The surface this nanobody covers is part helix, part loop and strand. A helical face mixes leucines with polar and charged side chains, while the neighbouring loops present a tryptophan, serines and a tyrosine. It belongs to a bacterial protein, the cytotoxic translational repressor of a toxin-antitoxin stability system.

The target sequence: MSYEVKIKKKVARRLKKLPVNVQKLLFLLIEDLKADGPIQKSWSNFSPLGDDIFHCHLNYRYVACWTHRQGEIEIEVYYVGSREKAPY

The starting nanobody: QLQLVESGGGLVQAGGSLRLSCTASGRVLVAGWFRQGPGKEREFVASIDLLDDRTYYADSVKGRFTISRDNAKNTLYLQMNSLKSEDTAVYYCAKFMPGDDPEWLTDARYVEVWGKGTRVTVSS

The predicted pose of the binder on its target:
Amino acid sequence: MSYEVKIKKKVARRLKKLPVNVQKLLFLLIEDLKADGPIQKSWSNFSPLGDDIFHCHLNYRYVACWTHRQGEIEIEVYYVGSREKAPY
Amino acid sequence: QLQLVESGGGLVQAGGSLRLSCTASGRVLVAGWFRQGPGKEREFVASIDLLDDRTYYADSVKGRFTISRDNAKNTLYLQMNSLKSEDTAVYYCAKFMPGDDPEWLTDARYVEVWGKGTRVTVSS
């Protein structure tokens, strides 16, 4: 079965300002999150950041971070932005 | 962990053709082929960015080799035509981190995952 992915308002407002290739990568990640859940071992540098908190690299410059509470179907993408400014 | 499995290697006479395959166990966005000949360093052969189908080839194989993909099978191909004895090597499938710069898509330092390799021998 699939998961539900929501995007934090701050991230959603900035989507169109991301480079087009990063927007495409984010879309693919969201599809994989919906299909396979929060554990995304195929994505570059995927790792948990803490309880219920996950990240991967979309490319050399950009990362995505999401949360998923165990047992829930909802996943929230709360950061998409430069690796240097990532909240971890 | 992502796995890359190569196949299609073998013995072929010069002038012949082979097609190598690489099947991935998960999503791969930038992938390619390297090779290592006897007594040589591993060298770049070809790569493809699967988001926009940009392709890159080493000069030594340009016009003879073609990299391609089948997304339904999650498989990368290397069609090798007009094979020469100099093409004898172990061929490795490789996954790169996506990047904007061509040097990121042709340099072994940016490879994240290697396959086990498949041997190609070209006899004279």
């Amino acid at each position: 079965m699939s998961y539900e992915v929501k995007i934090k308002k701050k991230v959603a407002r900035r989507l169109k300002k991301l480079p087009v290739n990063v927007q495409k990568l984010l879309f693919l990640l969201i599809e994989d999150l919906k299909a396979d859940g929060p554990i995304q071992k195929s994505w570059s540098n995927f790792s948990p950041l803490g309880d219920d908190i996950f990240h991967c690299h979309l490319n050399y410059r950009y990362v995505a971070c999401w949360t998923h509470r165990q047992g829930e179907i909802e996943i929230e993408v709360y950061y998409v932005g430069s690796r240097e400014k990532a909240p971890y | 962990q992502l796995q890359l499995v190569e196949s299609g290697g073998g013995l072929v006479q010069a002038g012949g053709s082979l097609r190598l395959s690489c099947t991935a166990s998960g999503r791969v966005l930038v992938a390619g082929w390297f090779r290592q000949g006897p007594g040589k360093e591993r060298e770049f052969v070809a790569s493809i960015d699967l988001l926009d189908d940009r392709t890159y080839y080493a000069d030594s194989v340009k016009g003879r080799f073609t990299i391609s993909r089948d997304n339904a099978k999650n498989t990368l191909y290397l069609q090798m035509n007009s094979l020469k004895s100099e093409d004898t090597a172990v061929y490795y499938c490789a996954k790169f981190m996506p990047g904007d710069d061509p040097e990121w898509l042709t340099d072994a330092r940016y490879v994240e995952v290697w396959g086990k390799g498949t041997r190609v021998t070209v006899s004279s």

All structures and outcomes here are predictions, with no measured affinities behind them. Each mutant is made from and compared with the best design so far, called the parent. Residues are numbered sequentially along each chain, without an antibody numbering scheme.

## Mutant 1: position 104

The first mutant has leucine in place of the binder's Trp104, which rests against the target's Tyr60. It is a better predicted binder and becomes the parent.

Leu104 lies against the same tyrosine, so this contact does not require a large aromatic ring. A smaller hydrophobic side chain may fit more easily, though the contacts alone do not explain the gain.

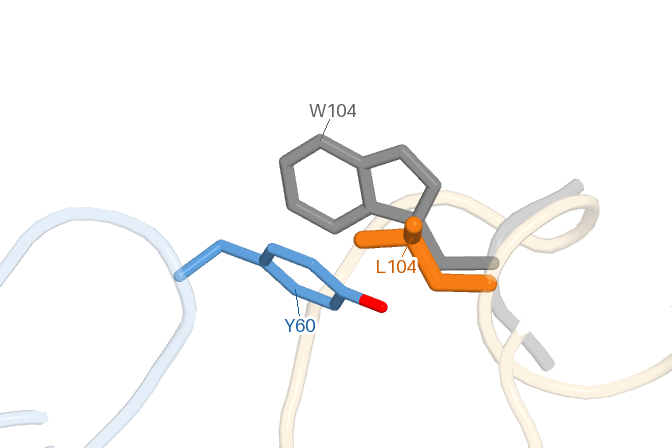
Leucine (orange) in place of Trp104 (gray), with the target's Tyr60 in blue. In every panel, a dashed line is a polar contact in that particular model; the text follows the consensus of the predictions, so the two can differ.

## Mutant 2: positions 51 and 95

Next come valine in place of Leu51 and tyrosine in place of Lys95. In the parent, Leu51 touches the target's Leu25, and Lys95 donates a hydrogen bond to the backbone of the target's Ser42. The mutant is far inferior by the score, and the parent stays.

No reliable bound arrangement emerges. A rigid tyrosine may be unable to reach a backbone oxygen as a flexible lysine does, but this pair alone cannot show which mutation is responsible.

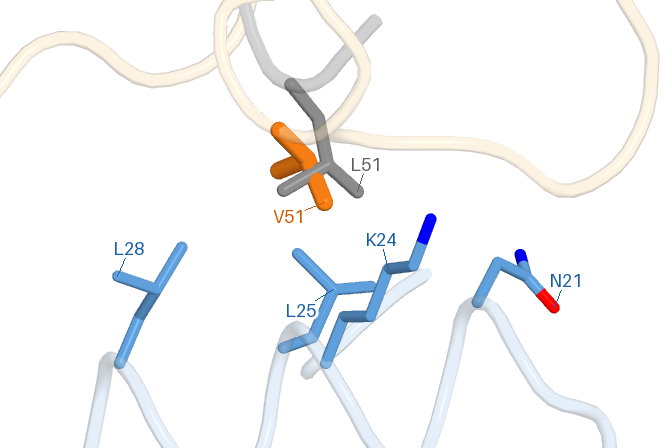
Valine in place of Leu51, with the target's Asn21, Lys24, Leu25 and Leu28.

## Mutant 3: positions 52 and 99

This mutant carries glutamate in place of Asp52 and serine in place of Gly99. Neither old residue has a lasting contact with the target. The pair is superior by the score, and both mutations join Leu104 in the parent.

Ser99 now sits against the target's Tyr60, and Glu52 grazes its Asn21. Elsewhere, the binder's Gln1 and Leu29 gain contacts with the target's Lys41 and Leu28 respectively, while the binder's Arg27 loses a backbone hydrogen bond to the target's Ser42. Serine may steady the loop, and glutamate reaches farther than aspartate; either or both could help.

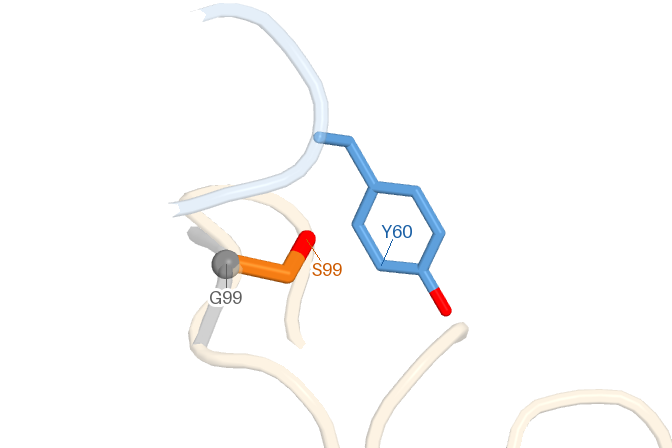
Serine in place of Gly99, with the target's Tyr60.

## Mutant 4: position 29

The binder's Leu29 now leans on the target's Leu28. With histidine in place of Leu29, the design is a much poorer predicted binder, so the leucine stays.

The mutant cannot be placed on the target with confidence. Two leucines make a purely hydrophobic contact, and a flat, polar histidine ring probably suits it in neither shape nor chemistry.

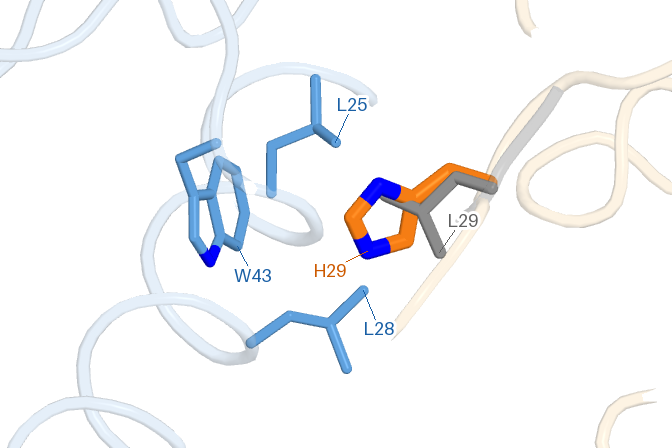
Histidine in place of Leu29, with the target's Leu25, Leu28 and Trp43.

## Mutant 5: positions 51 and 112

Here isoleucine in place of Leu51 accompanies aspartate in place of Glu112. Leu51 lies against the target's Lys24 and Leu25, while Glu112 both presses against and hydrogen-bonds to its Ser44. The result is inferior by the score and is set aside.

Ile51 touches the target's Asn21 and Leu25, and Asp112 keeps the hydrogen bond but loses the packing. The binder's Glu52 gains a hydrogen bond to Asn21, and its Gln1 leaves the target's Lys41. The shorter acid may fit less snugly, although the isoleucine could also contribute.

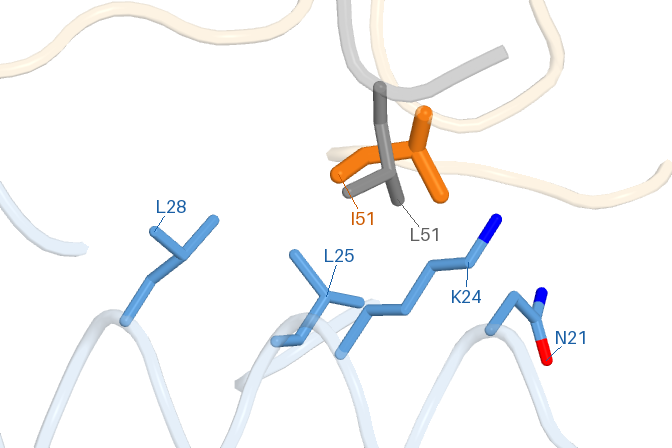
Isoleucine in place of Leu51, with the target's Asn21, Lys24, Leu25 and Leu28.

## Mutant 6: positions 99 and 112

Aspartate in place of Glu112 returns, this time with alanine in place of Ser99. The parent's glutamate engages the target's Ser44, and its serine touches the target's Tyr60. This is a poorer predicted binder, and neither mutation is kept.

Ala99 only brushes the tyrosine, and Asp112 again retains just the hydrogen bond. Two setbacks sharing aspartate suggest that glutamate's extra length is useful, but neither tests it alone.

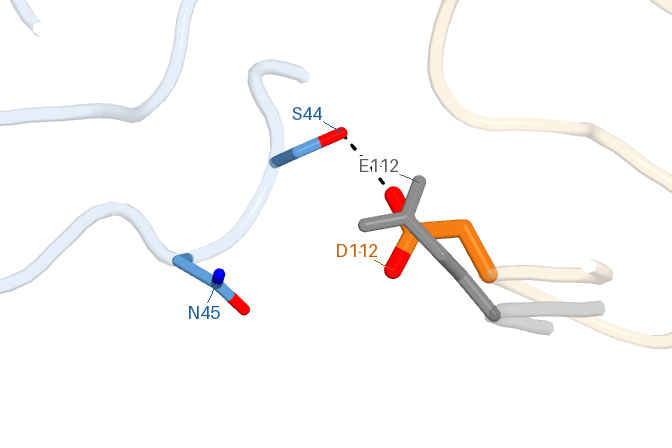
Aspartate in place of Glu112, with the target's Ser44 and Asn45.

## Mutant 7: position 27

The binder's Arg27 lies against the target's Leu28, Asp32 and Trp43, forming a salt bridge with the aspartate. Putting threonine in place of Arg27 makes the design far inferior by the score, and the arginine is retained.

The prediction offers no trustworthy complex. Arginine appears to do two jobs here, covering hydrophobic surface with its long side chain and meeting an acid with its charged tip. Short, neutral threonine is poorly equipped for either.

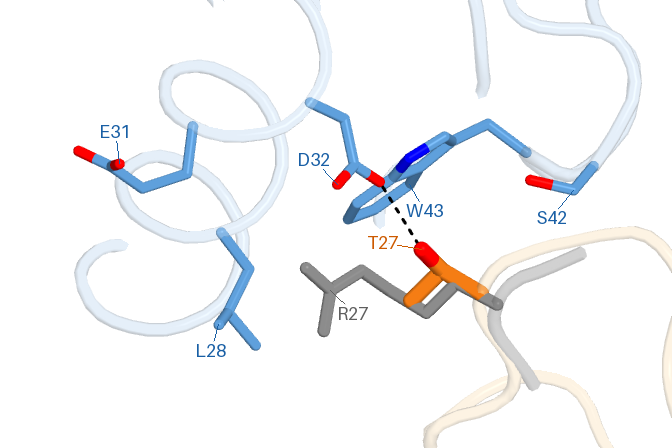
Threonine in place of Arg27, with the target's Leu28, Glu31, Asp32 and Trp43.

## Mutant 8: position 109

Glutamate in place of Arg109 reverses the charge of a binder residue that makes no consistent contact with the target. The mutant is a poorer predicted binder and is dropped.

Glu109 makes no consistent contact either, so the interface offers no direct explanation. An effect on loop shape or longer-range electrostatics is possible.

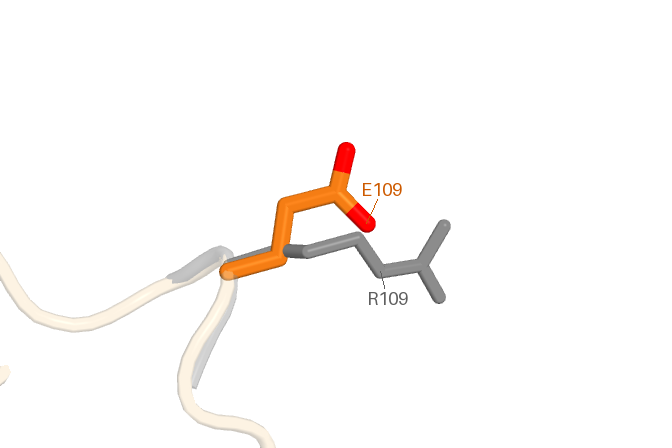
Glutamate in place of Arg109, with no target residue near enough to be drawn.

## Mutant 9: positions 98 and 112

This design has leucine in place of Pro98 and alanine in place of Glu112. The proline sits against the target's Leu25, and the glutamate hydrogen-bonds to its Ser44. By the score the mutant is far inferior, leaving the parent unchanged.

Its position on the target is uncertain. Alanine cannot make the side-chain hydrogen bond, and losing proline frees a constrained backbone. Either could unsettle the interface.

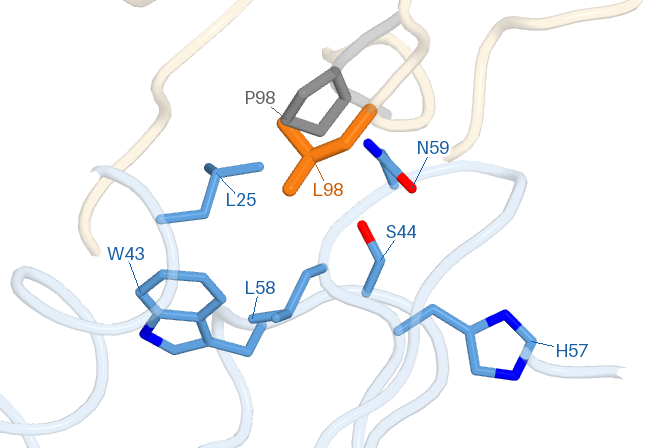
Leucine in place of Pro98, laid onto the earlier design's pose, with target residues including Leu25, Trp43 and Leu58.

## Mutant 10: positions 97 and 98

Two neighbours change together, with serine in place of Met97 and phenylalanine in place of Pro98. Met97 nestles among the target's Ser44, His57, Asn59 and Tyr60, while Pro98 meets its Leu25. The design is a much poorer predicted binder and goes no further.

There is no dependable model of its contacts. Serine would probably leave much of methionine's space empty, while phenylalanine may crowd the site next door, but the two effects cannot be separated.

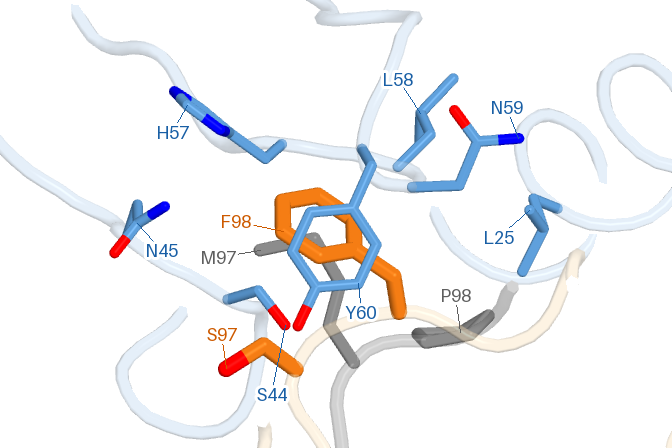
Serine in place of Met97 and phenylalanine in place of Pro98, laid onto the earlier design's pose, with target residues including Leu25, Ser44, His57 and Tyr60.

## Mutant 11: position 112

Leucine in place of Glu112 changes the binder's hydrogen-bonding partner for the target's Ser44, with no accompanying mutation. It proves far inferior by the score, so glutamate remains.

The nanobody has no convincing placement on the target. Leucine offers bulk for packing but no side-chain oxygen to accept a hydrogen bond, which suggests that glutamate's polar, charged end matters here.

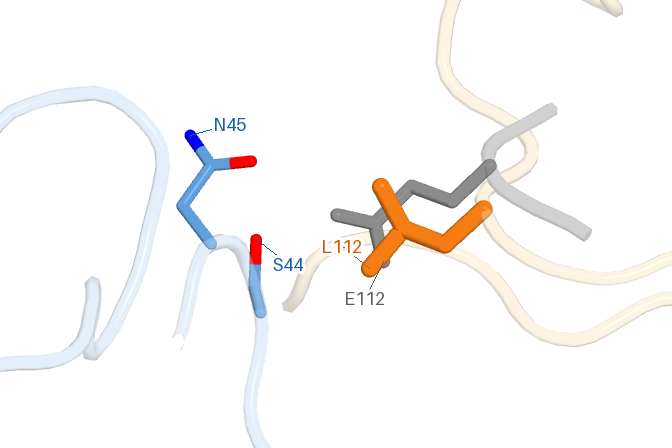
Leucine in place of Glu112, with the target's Ser44 and Asn45.

## Mutant 12: positions 27 and 104

Threonine in place of Arg27 is now paired with tyrosine in place of Leu104. The arginine contacts the target's Leu28, Asp32 and Trp43, and the leucine contacts its Tyr60. The combination is a far poorer predicted binder and is discarded.

The complex is too uncertain to read. Since Thr27 causes a large loss by itself, it is probably enough to account for this one, and little can be learned about Tyr104.

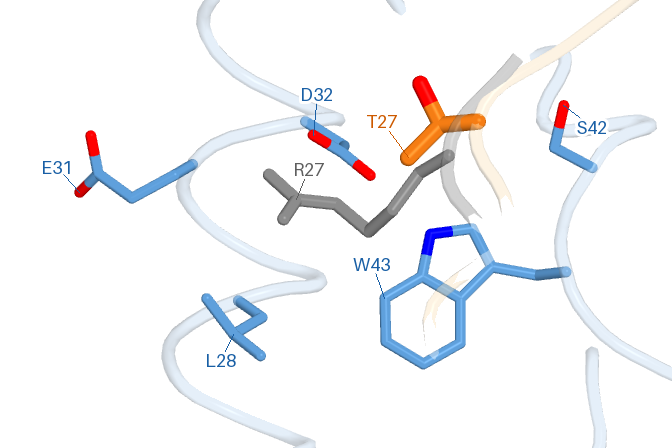
Threonine in place of Arg27, with the target's Leu28, Glu31, Asp32, Ser42 and Trp43.

## Mutant 13: positions 98 and 99

The mutations here are threonine in place of Pro98 and tryptophan in place of Ser99, residues that touch the target's Leu25 and Tyr60 respectively. The mutant is far inferior by the score, and the parent stands.

No clear binding geometry is predicted. Every replacement of Pro98 has fared badly, consistent with a role in shaping the loop, but each comes with a second mutation. Here the tryptophan might simply be too large.

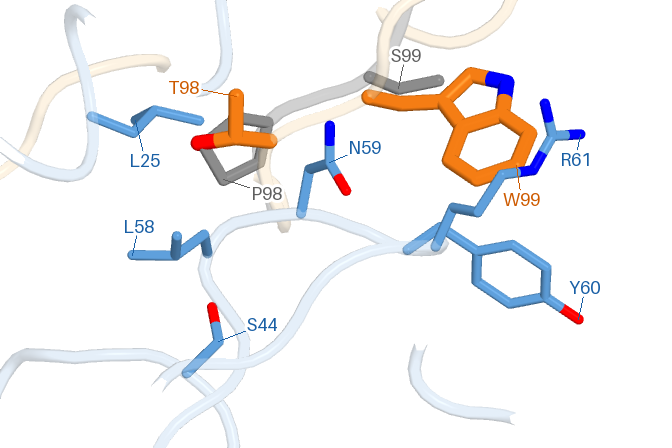
Threonine in place of Pro98 and tryptophan in place of Ser99, with target residues including Leu25, Tyr60 and Arg61.

## Mutant 14: positions 52 and 112

This mutant combines alanine in place of Glu52, which skims the target's Asn21, with arginine in place of Glu112, which bonds to its Ser44. It is a much poorer predicted binder, so both glutamates stay.

Its contacts cannot be assigned reliably. A longer, oppositely charged side chain at 112 is the likelier cause, given the result with leucine there, though Ala52 cannot be excluded.

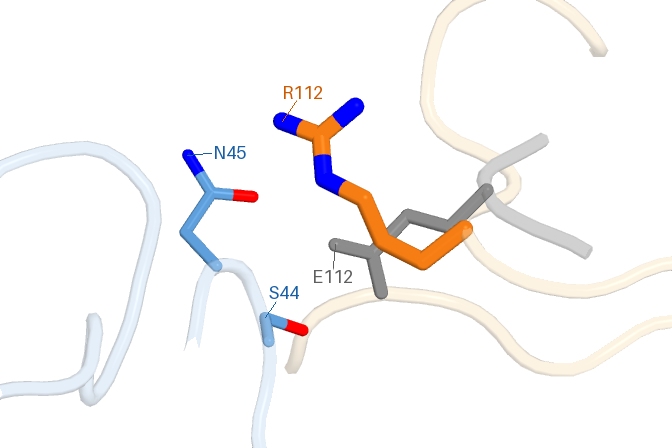
Arginine in place of Glu112, with the target's Ser44 and Asn45.

## Mutant 15: position 97

Glutamate in place of Met97 puts an acid of similar length where methionine touches the target's Ser44, His57, Asn59 and Tyr60. The design is far inferior by the score, and methionine is kept.

Yet Glu97 retains all those neighbours and adds a hydrogen bond to His57. The binder's Pro98 also gains a backbone-to-backbone hydrogen bond with Tyr60, and its Leu51 reaches the target's Asn21, while its Gln1 loses the target's Lys41. These contacts do not explain so large a drop. One plausible cost is stripping water from a charged group, which new hydrogen bonds need not repay.

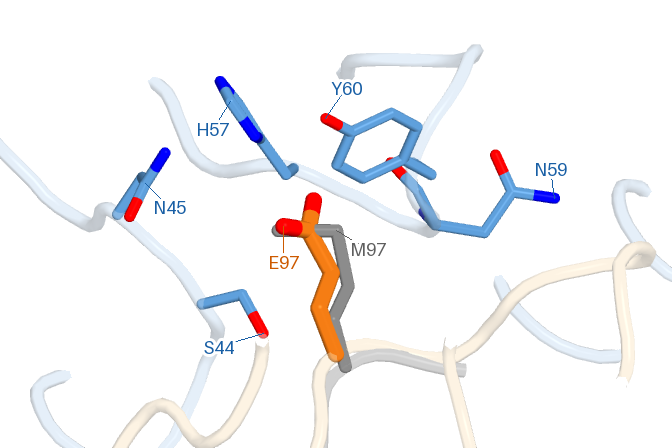
Glutamate in place of Met97, with the target's Ser44, His57, Asn59 and Tyr60.

## Mutant 16: positions 110 and 112

Next are phenylalanine in place of Tyr110, which rests on the target's Tyr60, and threonine in place of Glu112, the partner of its Ser44. Together they give a far poorer predicted binder, and neither is carried forward.

The prediction does not settle on a credible complex. Threonine can form hydrogen bonds but lacks glutamate's reach and charge, which may be the trouble. The loss of Tyr110's hydroxyl is not tested separately.

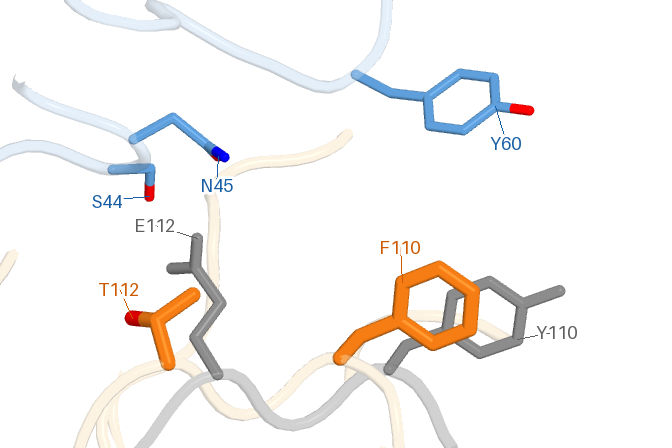
Phenylalanine in place of Tyr110 and threonine in place of Glu112, with the target's Ser44, Asn45 and Tyr60.

## Mutant 17: position 100

Asparagine in place of Asp100 swaps an acid for an amide of similar shape, at a residue that hydrogen-bonds to the target's Asn21. The mutant is about level by the score, and the parent is retained.

Asn100 makes only glancing contact with Asn21, and the binder's Gln1 parts from the target's Lys41. Neither the hydrogen bond nor the charge at 100 seems to contribute much in this parent.

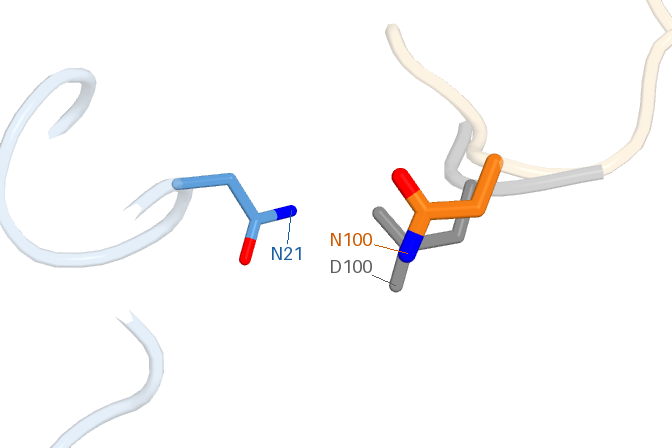
Asparagine in place of Asp100, with the target's Asn21.

## Mutant 18: position 51

Valine in place of Leu51 now appears alone, where the leucine touches the target's Lys24 and Leu25. This is a far better predicted binder, and it becomes the parent.

Val51 fits against the target's Asn21 and Leu25 and makes a backbone hydrogen bond to Lys24. The binder's Leu50 gains a backbone hydrogen bond to that lysine too, and its Glu52 bonds to Asn21, while its Gln1 loses the target's Lys41. The shorter side chain plausibly lets the binder's backbone approach the helix. This also casts suspicion on Tyr95 in mutant 2, although that parent differed at positions 52 and 99.

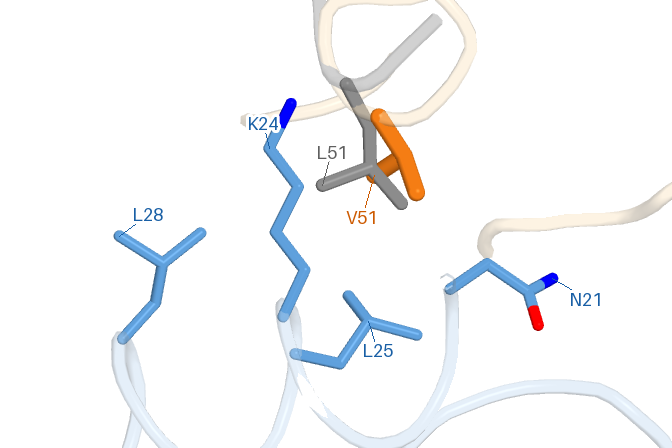
Valine in place of Leu51, with the target's Asn21, Lys24, Leu25 and Leu28.

## Mutant 19: positions 27 and 99

This mutant has phenylalanine in place of Arg27 and tryptophan in place of Ser99. In the new parent, Arg27 forms salt bridges with the target's Glu31 and Asp32 and still covers its Leu28 and Trp43; Ser99 touches its Tyr60. The pair is far inferior by the score and is not kept.

No bound structure is predicted with confidence. Phenylalanine cannot replace the salt bridges, and tryptophan may crowd the tyrosine, so either could be responsible.

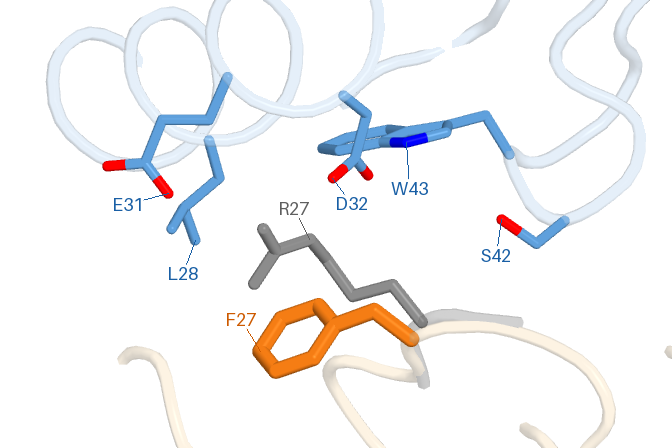
Phenylalanine in place of Arg27, laid onto the earlier design's pose, with the target's Leu28, Glu31, Asp32 and Trp43.

## What the target wants from a binder

The best design overall is mutant 18, which differs from the start by Val51, Glu52, Ser99 and Leu104. It is a far better predicted binder than the starting nanobody, and its interface is modelled with confidence.

Its sequence: QLQLVESGGGLVQAGGSLRLSCTASGRVLVAGWFRQGPGKEREFVASIDLVEDRTYYADSVKGRFTISRDNAKNTLYLQMNSLKSEDTAVYYCAKFMPSDDPELLTDARYVEVWGKGTRVTVSS

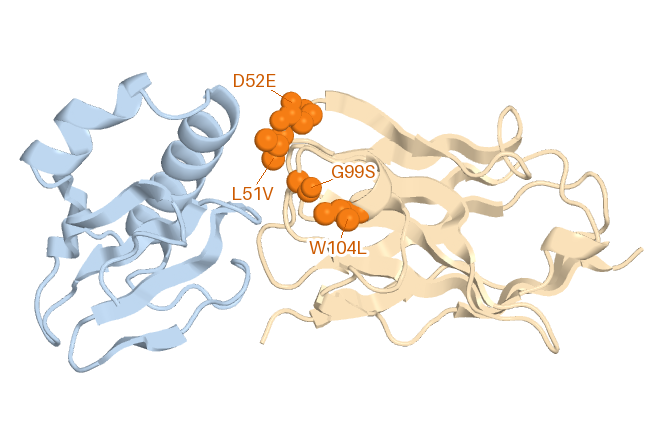
The final complex, with the target in pale blue, the binder in pale orange and the side chains that differ from the start as orange spheres.

Along the target's helical face, the predictions favor a compact hydrophobic valine at binder position 51, next to Leu25, and a leucine at 29 against Leu28 and Trp43. At 27 they favor a long, positive arginine that reaches the target's Glu31 and Asp32.

Around the target's Ser44, they favor an uncharged methionine at 97 and a hydrogen-bonding glutamate at 112. The binder's Lys95, which bonds to the target's Ser42 and Ser44, and its Pro98 also look worth keeping, though that evidence comes only from paired mutations. Against the target's Tyr60, leucine is preferred to tryptophan at 104, and a small serine at 99 does well in company with Glu52.

The predictions disfavor a short, neutral residue at 27, a polar ring at 29, an acid at 97 or 109, and a hydrophobic side chain at 112; less certainly, they disfavor bulk at 98 and 99. Matching each side chain's size and polarity to its patch of the target appears to matter more than simply adding contacts.